# Nanobody design against a MafI family immunity protein

The target was a MafI family immunity protein from an unclassified Mycobacterium.

Target sequence: MSLLERLAEMLRLFEGRVPERDIAIAREFLDVGEYGVALEQLTYALTEYEAVPLRTSERAELLDLAHTMGIERSVEQIGDCPPYSDEQ

Starting nanobody, numbered sequentially along the chain: QVQLQESGGGLVQAGGSLRLSCAASGSTSNIKYMDWDRQAPGKQRELVATIDKGGGTSYADSVKGRFTISRDNAKNTVYLQMNSLKPEDTAVYYCNAIEIRRGVGVINYWGQGTQVTVSS

All structures and effects on binding described here were computed, not measured.

## Step 1: I98->D

The replacement I98->D in CDR3 lowered predicted affinity. The isoleucine had rested against the target's R21, whereas aspartate only grazed it and formed no salt bridge. Nanobody L47 gained contact with R21, but the nonpolar surface given up at 98 apparently mattered more.

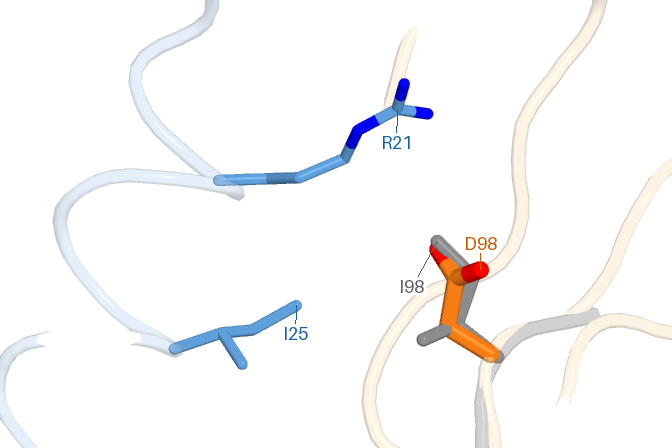
I98->D near target R21 and I25, with the old side chain gray, the new one orange and target residues blue. Dashes in these pictures mark polar contacts in a single prediction; only those that persist from model to model count as bonds in the text.

## Step 2: R102->E

The modelled interface deteriorated sharply with R102->E in CDR3. Arginine had only brushed the target's V32 and E34, and glutamate kept no persistent contact. So large a penalty for so light a contact suggested repulsion between the new carboxylate and E34.

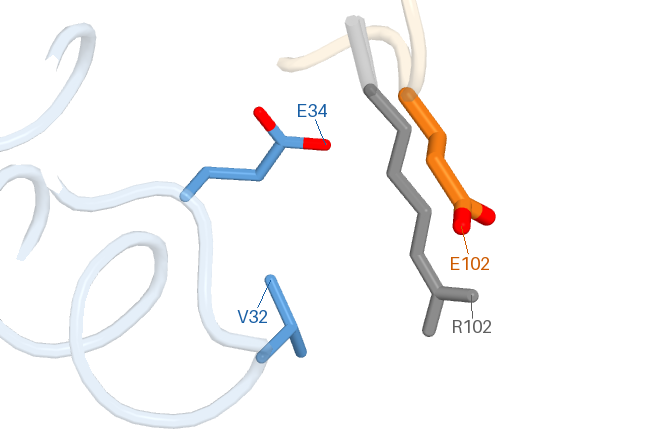
R102->E with target V32 and E34.

## Step 3: I31->V

I31->V in CDR1 left predicted affinity essentially unchanged. Neither side chain engaged the target consistently, so removing a methyl group had little to disturb. The starting design remained the incumbent.

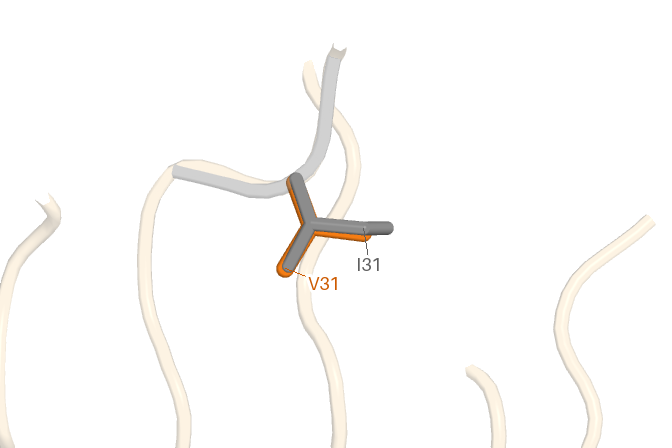
I31->V, with no target residue close enough to draw.

## Step 4: G105->L

With G105->L in CDR3, the modelled interface held about level, and the replacement was not kept. Glycine had lain at the edge of the target's F29 and V37, but leucine settled against neither. The neighbouring nanobody V104 picked up contact with target E34, to no evident benefit.

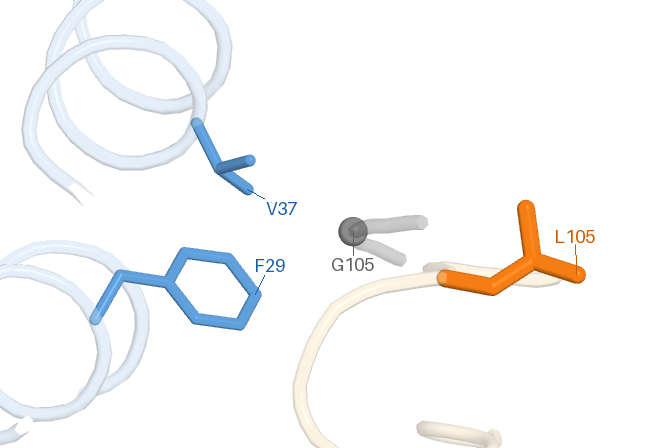
G105->L with target F29 and V37.

## Step 5: N96->Y

Predicted affinity fell with N96->Y at the base of CDR3. Asparagine had made marginal contact with the target's R21, while the longer tyrosine hydrogen-bonded to target Y44 and E48. The new bonds did not explain the loss; perhaps the ring was costly to accommodate.

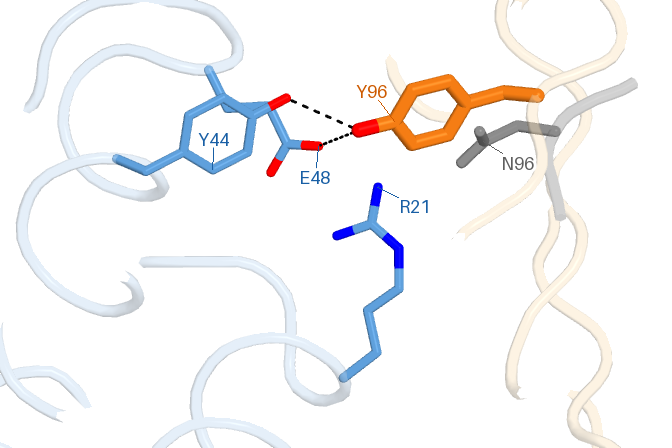
N96->Y with target R21, Y44 and E48.

## Step 6: T50->N

T50->N in CDR2 made the modelled interface deteriorate. Both residues lay against the target's R21, so the contacts offered no clear reason. The small, branched threonine may simply have fitted there better than a more polar amide.

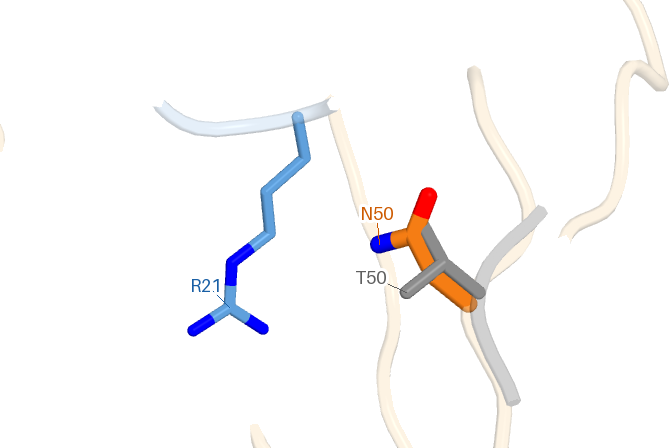
T50->N beside target R21.

## Step 7: S58->E

S58->E in CDR2 raised predicted affinity, and this variant became the incumbent. Serine had scarcely reached the target's E20. Glutamate lay along P19 and E20 and hydrogen-bonded to the backbone of E20 and R21. These residues begin a helix, where free backbone NH groups make good partners for a carboxylate, which probably explained why an acid was welcome so near E20.

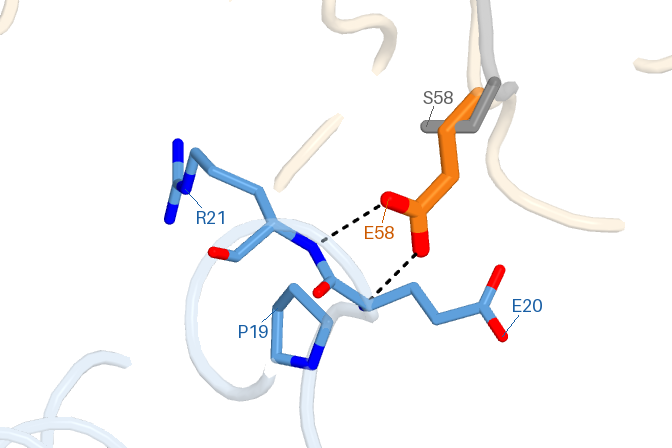
S58->E with target P19, E20 and R21.

## Step 8: G105->A

The modelled interface deteriorated with G105->A in CDR3. Alanine retained only a glancing contact with the target's F29, and nanobody V106 gained contact with that ring. However, R102 lost the contact with target V32 and the salt bridge to E34 that it had in the incumbent, and G103 lost its backbone hydrogen bond to E34. The loop may have shifted, though bulk alone was an unlikely cause, since leucine had been tolerated in the earlier background.

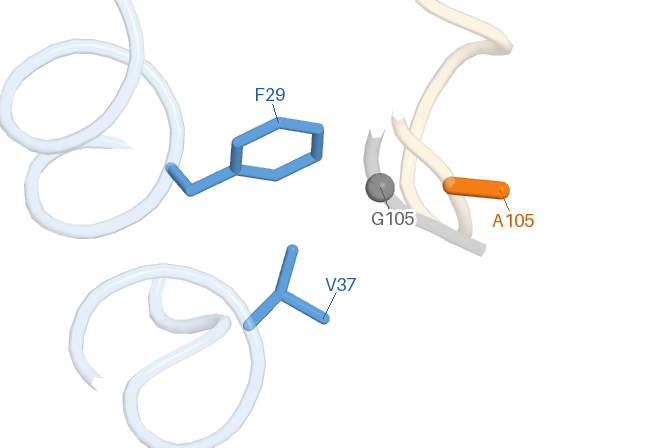
G105->A with target F29 and V37.

## Step 9: I100->L

Predicted affinity rose with I100->L in CDR3, which was carried forward. Leucine kept isoleucine's contacts with the target's I25 and F29 and also reached E28. Around it, nanobody I98 gained contact with I25, V106 traded I25 for F29, and R102 hydrogen-bonded to the backbone of target V32. Moving the branch point outward seemed to seat the loop better on this hydrophobic helix face.

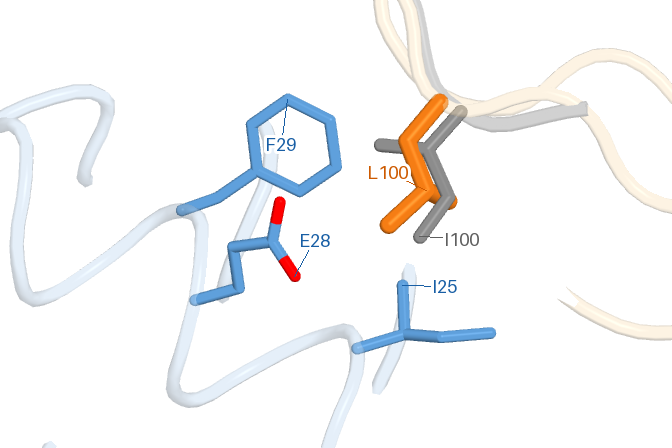
I100->L with target I25, E28 and F29.

## Step 10: G54->D

G54->D in CDR2 made no appreciable difference to predicted affinity and was set aside. Neither residue had a lasting contact with the target. Elsewhere, T50 lost its packing with target R21, and R102 its packing with E34, without obvious cost.

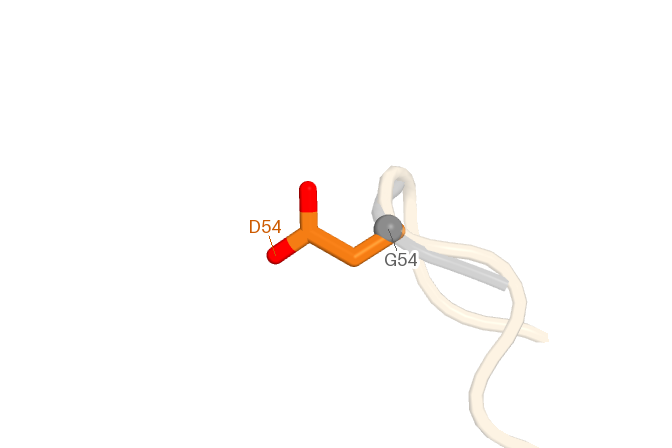
G54->D, with no target residue within drawing range.

## Step 11: E58->L

With E58->L in CDR2, predicted affinity was much lower. Leucine still lay against the target's E20 but gave up P19 and could not make the hydrogen bonds to the E20 and R21 backbone. Nanobody T50 also lost its packing with R21. Together with the serine comparison, this argued that position 58 needed a hydrogen-bond acceptor with enough reach.

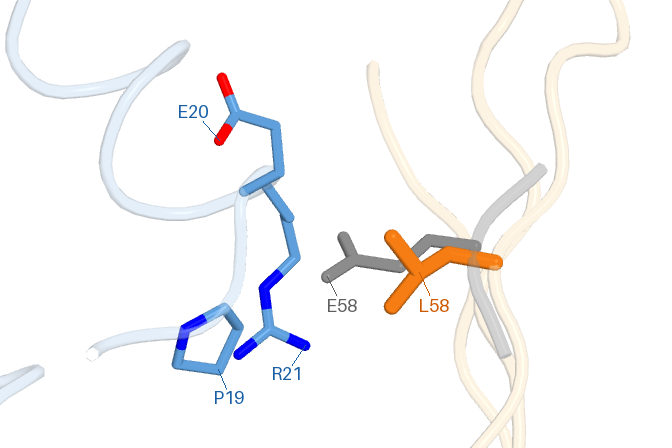
E58->L with target P19, E20 and R21.

## Step 12: V106->A

The modelled interface improved with V106->A in CDR3, giving a new incumbent. Valine had pressed against the target's F29, whereas alanine only skimmed I25, F29 and Q41, and R102 lost its hydrogen bond to the target's V32 backbone. The contacts did not account for the gain, although a smaller side chain may have relieved crowding.

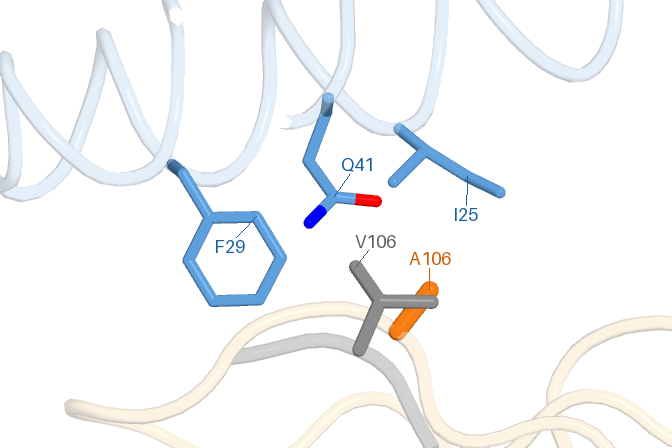
V106->A with target I25, F29 and Q41.

## Step 13: D35->I

D35->I in CDR1 lowered predicted affinity drastically. Aspartate had sat against the target's R21 and formed a salt bridge with it. With isoleucine, the complex could not be modelled reliably, so its contacts were unknown. The likeliest reading was that R21 needed this countercharge to lodge against the nanobody.

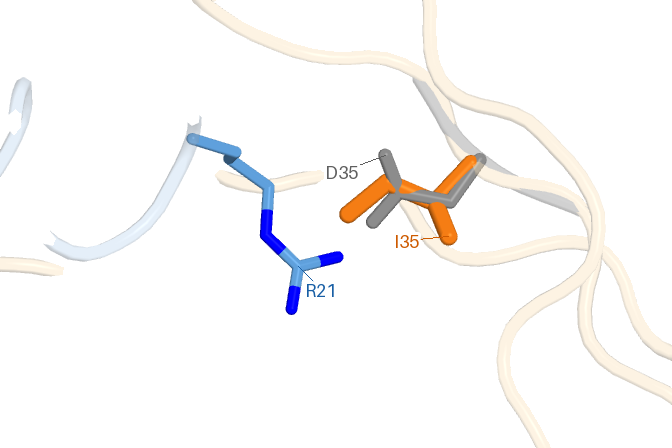
D35->I beside target R21, with the variant laid onto the earlier design's pose.

## Step 14: T50->E

The modelled interface deteriorated severely with T50->E in CDR2. Threonine by now touched the target's R21 only lightly, and glutamate made both closer contact and a salt bridge. But nanobody E58 lost its packing with target P19 and E20 and its hydrogen bond to the E20 backbone. Another acid near D35 and E58 may have displaced a more valuable interaction; like asparagine, it was also larger and more polar than threonine.

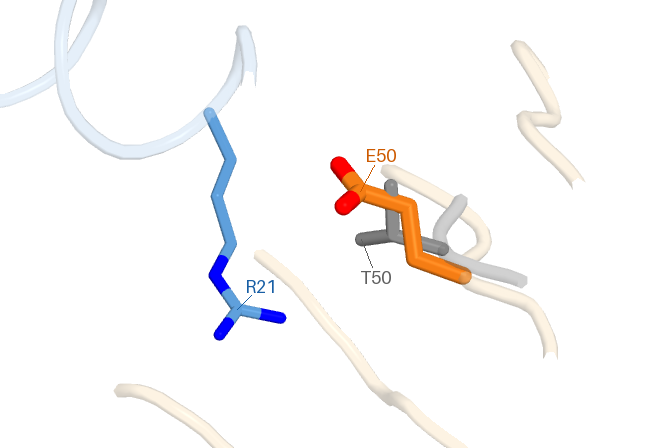
T50->E beside target R21.

## Step 15: V104->R

Predicted affinity stayed about the same with V104->R in CDR3, so valine remained. It had been on the fringe of the target's V37 and Q41, and arginine merely brushed V37. A positive charge with no acidic partner apparently added nothing, even against this acid-rich target.

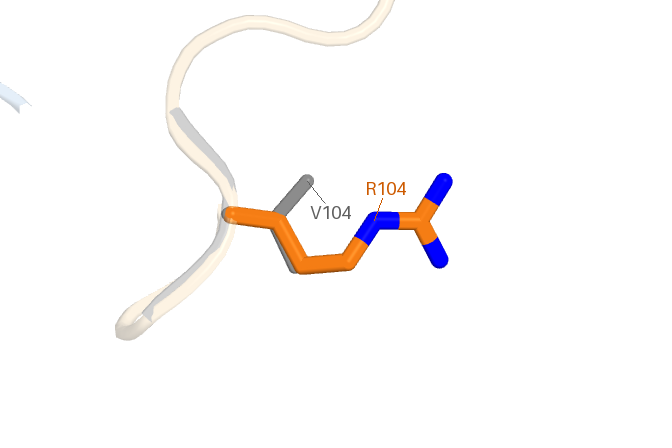
V104->R, with no target residue near enough to show.

## Step 16: R102->Q

R102->Q in CDR3 left the modelled interface about as good as before and was not adopted. Arginine had lain against the target's V32 and E34, forming a salt bridge with the latter, while glutamine only grazed F29 and E34. The bridge thus appeared dispensable, and the earlier glutamate penalty more plausibly reflected the added negative charge.

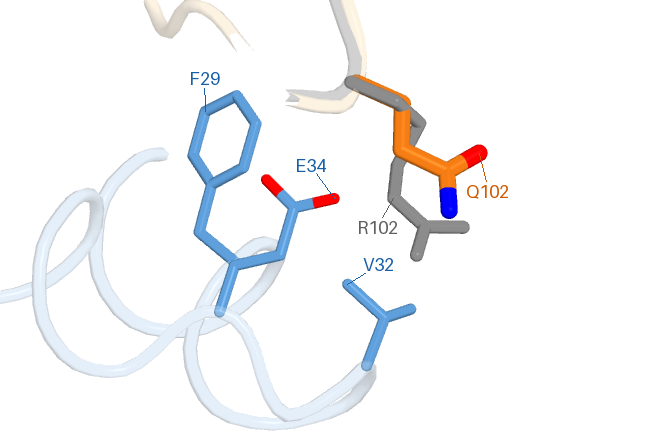
R102->Q with target F29, V32 and E34.

## What the predictions favored

The best design carried S58->E, I100->L and V106->A. Its predicted affinity was far higher than that of the starting nanobody, and its interface was modelled with confidence.

Final sequence: QVQLQESGGGLVQAGGSLRLSCAASGSTSNIKYMDWDRQAPGKQRELVATIDKGGGTEYADSVKGRFTISRDNAKNTVYLQMNSLKPEDTAVYYCNAIELRRGVGAINYWGQGTQVTVSS

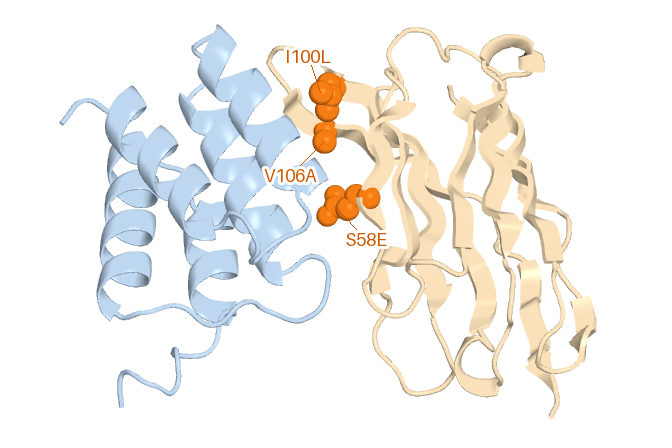
The final complex, with the target pale blue, the nanobody pale orange and side chains that differ from the start as orange spheres.

The modelled interface centred on the target's R21. The predictions favored an aspartate at nanobody position 35 to pair with it, surrounded by the largely nonpolar surfaces of Y33, L47 and I98. Next to it, they favored glutamate at 58 to bond with the backbone of target E20 and R21. The target's I25 and F29 were best served by leucine at 100 and a small alanine at 106.

Other contacts were never tested by replacement: nanobody K32 paired with target E28, the G103 backbone bonded to E34, and framework residues D37, R45 and L47 gathered around Y49. Positions 31, 54 and 104 tolerated the replacements tried, and 102 accepted arginine or glutamine.

The predictions argued against an acid at 98 or 102, aliphatic replacements at 35 or 58, larger polar residues at 50, tyrosine at 96 and alanine at 105. They favored preserving the arrangement around R21 over adding hydrogen bonds or salt bridges for their own sake.